Student: The target is the N-terminal domain of a Streptomyces resolvase: MSGAPAPVAFVYDRCASRSYRHLEMRMIGCESYIDRIGWSMAGRWIDLGGDALTDRRPRLDALLDAMREAAVQREVLCLVHNWGRLAADDALRMSLRKRVVEAGGWTQTTFGESDRHGRTLLVGRRP

The starting minibinder is: MKGKNLHYQTSLNPKKRIIESIFITDKKEYEFNFKLPKGIDYDKIPELFKELKKKVIKKIEKE

Folding the sequences together gives this model.
């Protein structure tokens, strides 16, 4: 009856638009993915408006703080619908993925892509 | 409900030791904060957030 507790998913998105329709569809997709896999969900952090368009991401910052705290006792991950929800810019996207690994987790998409097994390559600790 | 629900999010903010909840309708944006428990049971967060959402909706409906 026992086993390791399920990983905890920290869902992230961003939405510059005042039309929330596509955001909400993506959130349904993330929740469905979590349910299908059997992970726990710690909530959703969404940077709205202008915060979605810059490298200042206060909700992502709060997500990473919450992830660091949870990582002490649980396996943790940041779930996004697709890589573009982190950033459009490839360099910023990679930087944010590194920040998730440094917080103790990995980044996962609802399309099955992940940093779960390549974390060492992201933070560059190879002899 | 006094407006159309457009967006809802609930998330932890450990630096402030709160749970932040934002509810956006076509008429008004609401923000509610709840105390973040010292010991978090991560398997029970979905249940906690469902109960918090009910409280938020009731508060909005009273207005």
């Amino acid at each position: 009856m026992s086993g390791a507790p399920a990983p905890v998913a920290f869902v992230y998105d961003r939405c510059a638009s005042r039309s929330y329709r596509h955001l909400e569809m993506r959130m349904i997709g993330c929740e469905s993915y979590i349910d299908r896999i059997g992970w726990s969900m710690a909530g959703r952090w969404i940077d709205l408006g202008g915060d979605a368009l810059t490298d200042r991401r206060p909700r992502l910052d709060a997500l990473l703080d919450a992830m660091r705290e949870a990582a002490v006792q649980r396996e943790v991950l940041c779930l996004v619908h697709n890589w573009g929800r982190l950033a459009a810019d490839d360099a910023l996207r990679m930087s944010l993925r590194k920040r998730v690994v440094e917080a103790g987790g990995w980044t996962q998409t609802t399309f099955g892509e992940s940093d779960r097994h390549g974390r060492t390559l992201l933070v560059g600790r190879r002899p | 409900m006094k407006g159309k629900n457009l967006h809802y999010q609930t998330s932890l903010n450990p630096k402030k030791r709160i749970i932040e909840s934002i509810f956006i309708t076509d008429k008004k944006e609401y923000e509610f904060n709840f105390k973040l428990p010292k010991g978090i049971d991560y398997d029970k967060i979905p249940e906690l957030f469902k109960e918090l959402k009910k409280k938020v909706i009731k508060k909005i409906e009273k207005e």

Tutor: All structures and binding outcomes here are computed predictions, not experimental measurements.

Student: What does Ile45Leu do in the binder's helix?

Tutor: Predicted affinity is essentially unchanged. Both side chains rest against the target's Ala42, so the two hydrophobic isomers seem to do the same job in this design. The starting sequence remains the baseline.

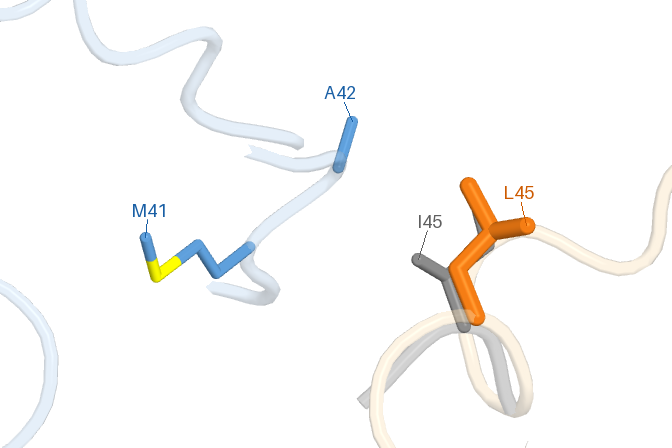
Ile45Leu near target Met41 and Ala42, with the old side chain gray, the new one orange and target residues blue. Only one of the repeated predictions is pictured each time, with dashes for its possible hydrogen bonds; some don't hold up in repeat predictions, and the text doesn't count them.

Student: And Ser11Val, in the binder's first strand?

Tutor: The calculation disfavors it. Serine lies against the target's Trp45 and hydrogen-bonds to its Arg59. Valine touches both but has no hydroxyl for that bond. Either the missing bond or valine's branched shape could be responsible.

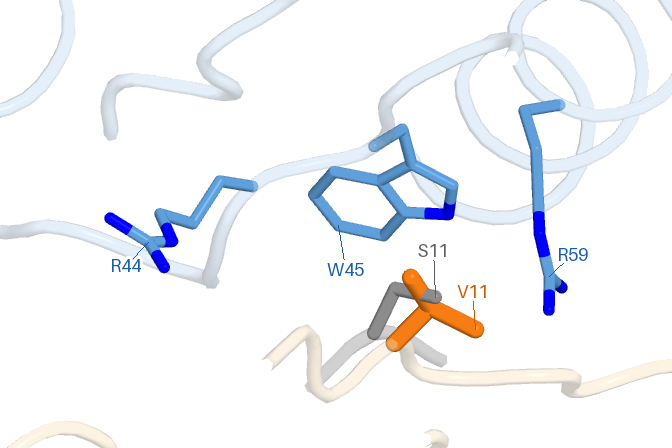
Ser11Val with target Arg44, Trp45 and Arg59.

Student: What about its neighbor, with Thr10Gln?

Tutor: Predicted affinity holds steady. Position 10 hydrogen-bonds to the target's Arg44 backbone to backbone, which glutamine does as well as threonine. Nearby binder residues gain some packing, without evident benefit.

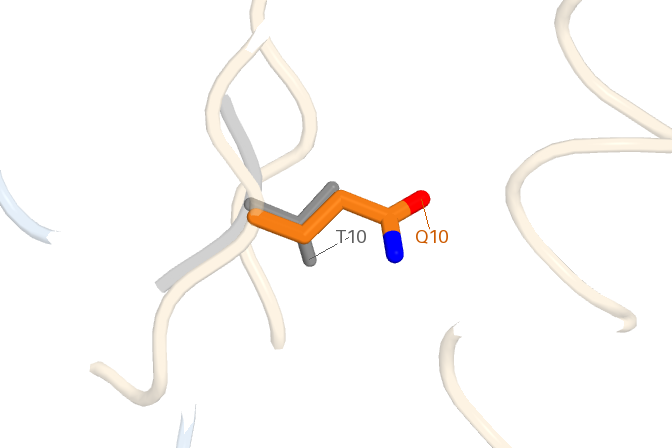
Thr10Gln, with no target residue close enough to be drawn.

Student: How does Phe49Lys fare in the helix?

Tutor: Predicted affinity falls sharply. Phenylalanine sits against the target's Gly43, where the lack of a side chain lets a ring approach the backbone. Lysine forms a salt bridge with target Glu31 but also brings its positive charge near target Arg44. Lost packing and repulsion probably outweigh the new bridge.

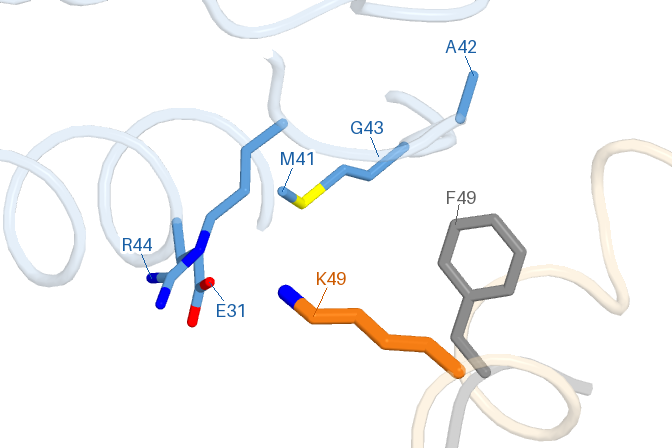
Phe49Lys with target Glu31, Met41, Ala42, Gly43 and Arg44.

Student: What happens with Ser11Met?

Tutor: Predicted affinity rises, and this variant becomes the baseline. Methionine keeps the contact with the target's Trp45 and gives up the bond to Arg59, so that bond is dispensable and cannot by itself explain valine's result. A long, flexible side chain may suit the tryptophan better than a short, branched one.

The strand's other contacts shift too. Binder His7 reaches target Ile46 and Leu48, and binder Tyr8 gains a hydrogen bond to target Arg44, while binder Leu12 loses its contacts with Trp45.

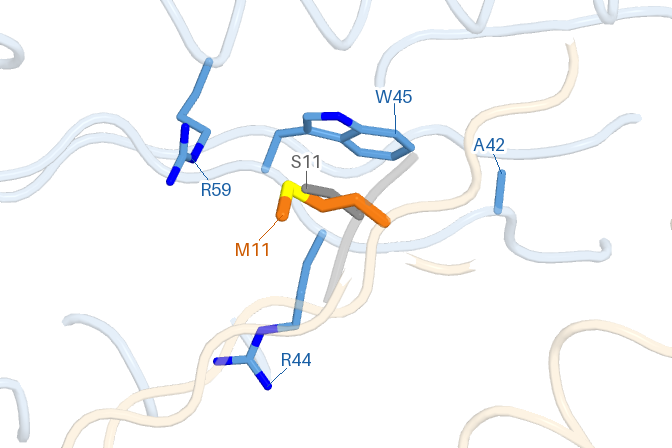
Ser11Met with target Ala42, Arg44, Trp45 and Arg59.

Student: With Met11 in place, what does Ile45Leu do?

Tutor: This time the calculation strongly disfavors it. Isoleucine only grazes the target's Met41 and Ala42 in this baseline, and leucine presses more closely on Ala42. Elsewhere, binder Tyr8 loses a hydrogen bond and packing with target Arg44, and binder His7 leaves target Leu48. Leucine may disturb the fit that came with Met11. A mutation tolerated in one background can be costly in another.

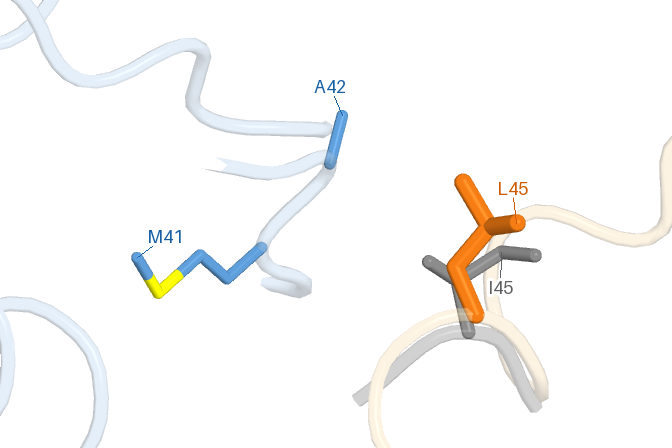
Ile45Leu in the Met11 baseline, with target Met41 and Ala42.

Student: And Pro46His, next along the helix?

Tutor: The calculation has no real preference. Histidine touches the target's Met41 just as proline does, and small gains and losses around it appear to cancel. Pro46 stays.

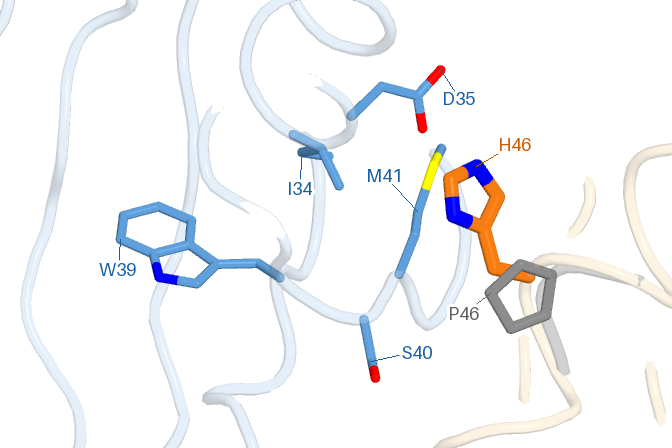
Pro46His with target Ile34, Asp35, Trp39, Ser40 and Met41.

Student: What about Leu6Val, in the loop before the first strand?

Tutor: Predicted affinity hardly moves. Both residues merely brush the target's Tyr20 and Glu24, so a shorter side chain presumably has little to lose. Binder Tyr8 also loses a hydrogen bond and packing with target Arg44 here, so that loss need not be costly.

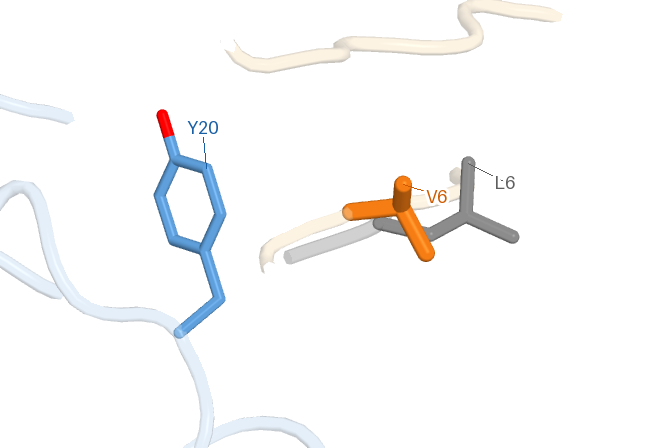
Leu6Val beside target Tyr20.

Student: How does Gln9Val turn out?

Tutor: There is a large fall in predicted affinity. From the first strand, glutamine hydrogen-bonds to the backbone of the target's Ile46, lies against that residue and also bonds to target Arg59. Valine makes only faint contact with target Arg44 and Ile46. It seems to lack both the reach and the polar tip this site calls for.

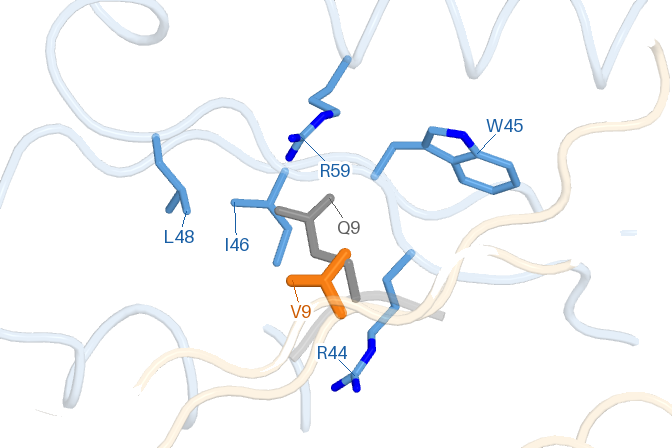
Gln9Val with target Arg44, Trp45, Ile46, Leu48 and Arg59.

Student: What does His7Tyr do in the same strand?

Tutor: It is disfavored by the calculation. Histidine nestles among the target's Tyr20, Leu23, Ile46 and Leu48 and hydrogen-bonds to its Glu24. Tyrosine keeps those packing partners but loses the bond. The larger ring may fit less comfortably, though the contacts don't establish the cause.

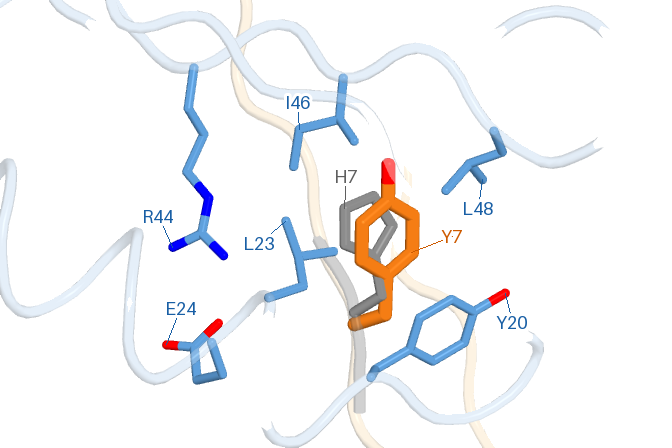
His7Tyr with target Tyr20, Leu23, Glu24, Arg44, Ile46 and Leu48.

Student: And Tyr8Trp?

Tutor: Predicted affinity falls. Tyrosine holds the target's Arg44 through its backbone, through a side-chain hydrogen bond and by packing. Tryptophan keeps only the backbone bond. Binder Gln9 also loses its bond to target Arg59, and binder Leu12 its bond to target Ala42, suggesting that the bulkier ring unsettles the strand.

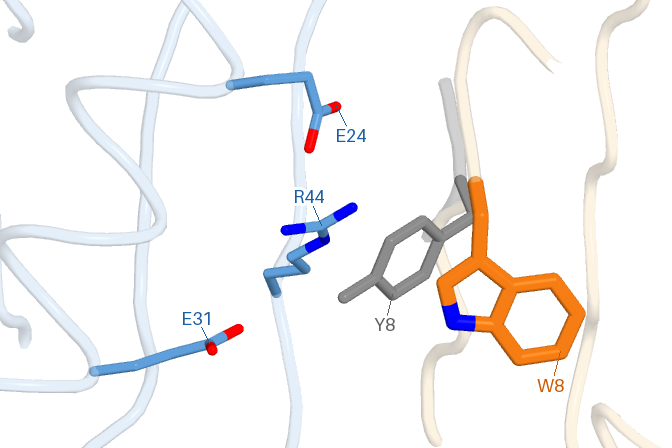
Tyr8Trp with target Glu24, Glu31 and Arg44.

Student: How about Gln9Ser?

Tutor: The calculation weighs heavily against it. Serine is polar, yet like valine it scarcely reaches the target's Arg44 and Ile46, and it makes neither of glutamine's hydrogen bonds. Polarity alone is apparently insufficient, and the bonding group must sit on a long enough side chain.

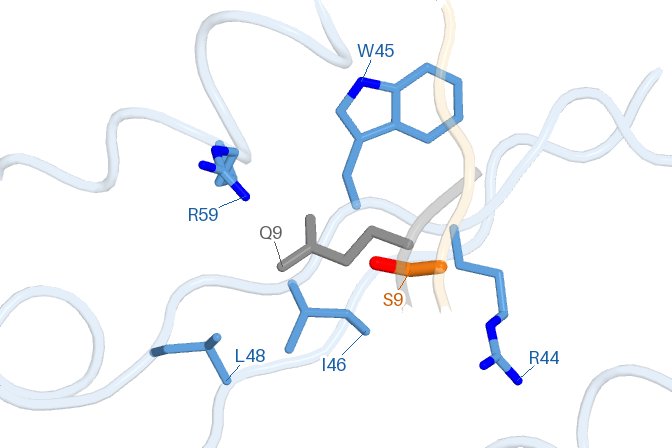
Gln9Ser with target Arg44, Trp45, Ile46, Leu48 and Arg59.

Student: What comes of Thr10Leu?

Tutor: The calculation favors it, so the baseline now carries Thr10Leu + Ser11Met. The backbone bond to the target's Arg44 persists and no new contact appears, which leaves the gain unexplained by the interface. Since glutamine was neutral in the starting design, leucine's hydrophobicity might help steady the binder itself, but that is conjecture.

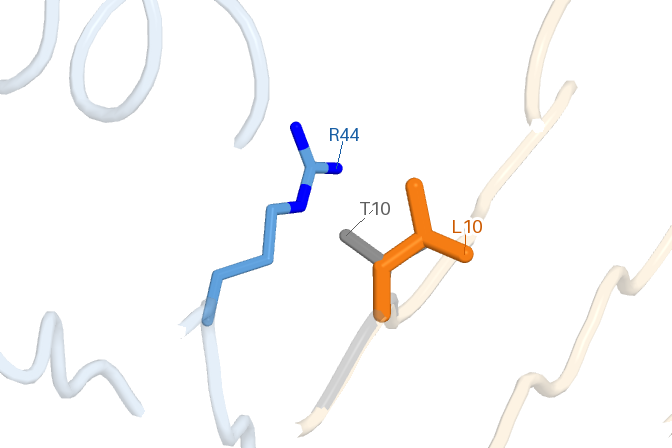
Thr10Leu beside target Arg44.

Student: On that baseline, what does His7Thr do?

Tutor: Predicted affinity stays about level. Histidine, which no longer bonds to the target's Glu24 in this baseline, touches Tyr20, Leu23, Ile46 and Leu48. Threonine keeps the first two and adds hydrogen bonds to target Glu24 and Arg44, while binder Asn5 loses its hold on target Arg18 and Tyr20. It looks like an even trade, and His7 stays.

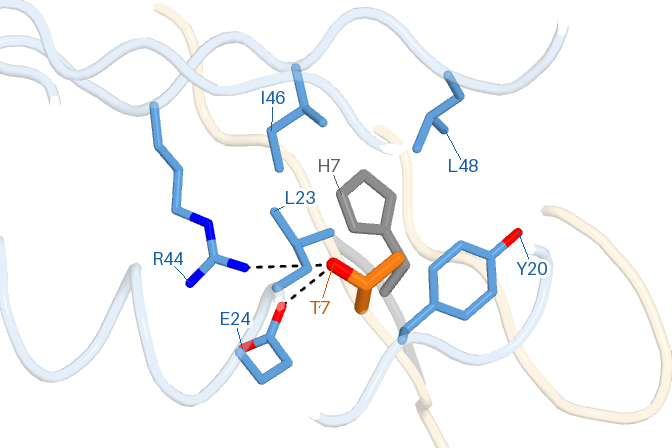
His7Thr with target Tyr20, Leu23, Glu24, Arg44, Ile46 and Leu48.

Student: And His7Asn?

Tutor: The calculation barely distinguishes it from the baseline. Asparagine retains the target's Tyr20 and Leu48 but lets go of Leu23 and Ile46. With no bond to Glu24 and no penalty, it suggests that tyrosine's difficulty is more about bulk than that bond.

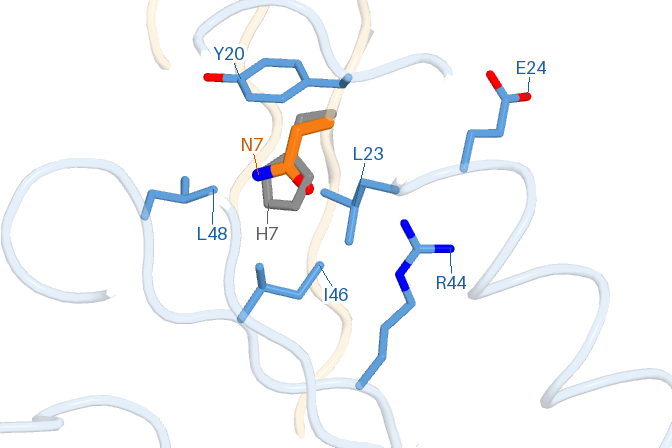
His7Asn with target Tyr20, Leu23, Glu24, Arg44, Ile46 and Leu48.

Student: What does Leu12Lys do, further along the strand?

Tutor: Predicted affinity drops steeply. Leucine sits against the target's Ala42, and their backbones are hydrogen-bonded. With lysine, the prediction cannot place the binder reliably, so its contacts are unknown. A charge at this nonpolar contact is a plausible cause.

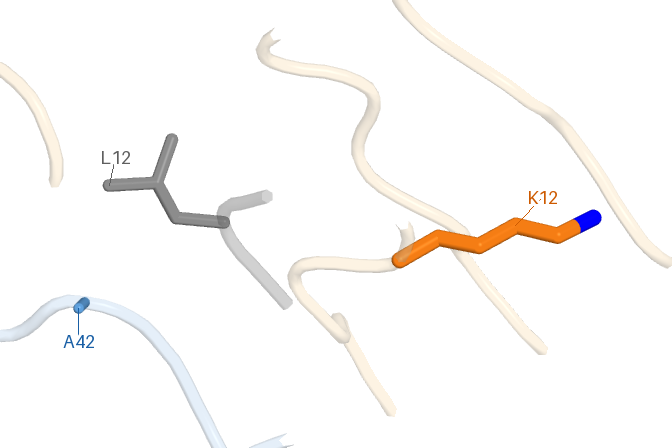
Leu12Lys laid onto the baseline's pose, with target Ala42.

Student: What about Ile22Gln, in the binder's second strand?

Tutor: Predicted affinity is much the same. Isoleucine only skims the target's Arg59, whereas glutamine hydrogen-bonds to it. The new bond may do little more than replace one with water, and the mutation is not kept.

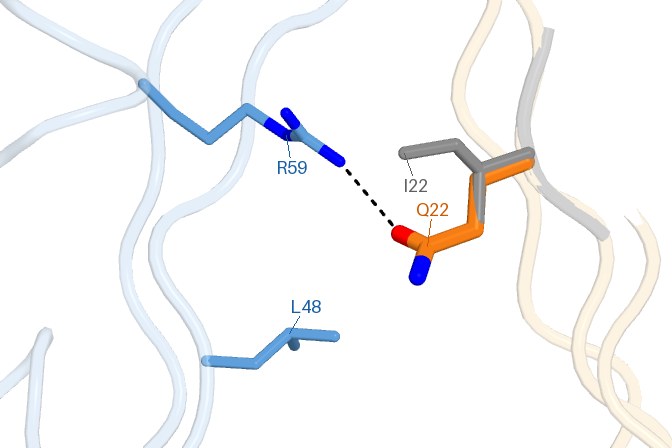
Ile22Gln with target Leu48 and Arg59.

Student: Which design is best overall?

Tutor: The one with Thr10Leu + Ser11Met. Its predicted affinity is far above that of the starting design, and its interface is modelled with confidence.

Its sequence is: MKGKNLHYQLMLNPKKRIIESIFITDKKEYEFNFKLPKGIDYDKIPELFKELKKKVIKKIEKE

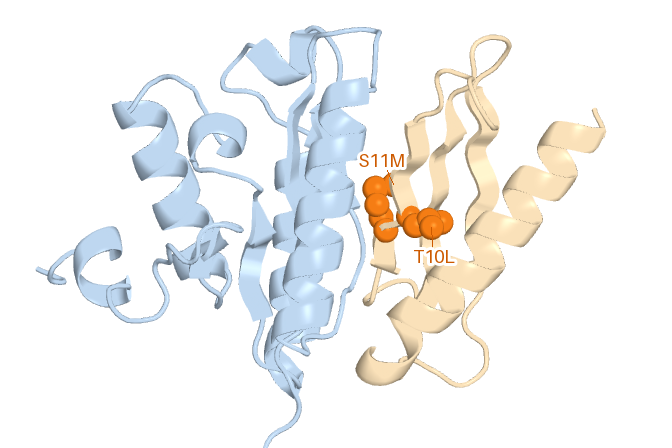
The final complex, with the target pale blue, the binder pale orange and the side chains that differ from the start as orange spheres.

Student: So what does this target want from a binder?

Tutor: The predictions favor a strand laid along the target's own, with binder positions 8, 10 and 12 making backbone bonds to target Arg44 and Ala42. On that strand, they favor tyrosine at 8 beside Arg44 and a long, polar glutamine at 9 reaching Ile46 and Arg59. They also favor leucine at 10, flexible methionine at 11 against Trp45, and hydrophobic leucine at 12 against Ala42. Position 7 accepts histidine or smaller polar residues.

In the helix, the predictions favor Phe49 over the target's Met41, Ala42 and Gly43, and isoleucine at 45 once Met11 is present. Binder Tyr42 lies against target Val8, Ala70, Gln73 and Arg74, and binder Asp43 forms a salt bridge with Arg74, though neither is tested by mutation. Binder positions 6, 22 and 46 tolerate the substitutions tried.

The calculation disfavors short side chains at 9, larger rings at 7 and 8, valine at 11, leucine at 45 alongside Met11, and lysine at 12 or 49. An added hydrogen bond or salt bridge does not by itself raise predicted affinity.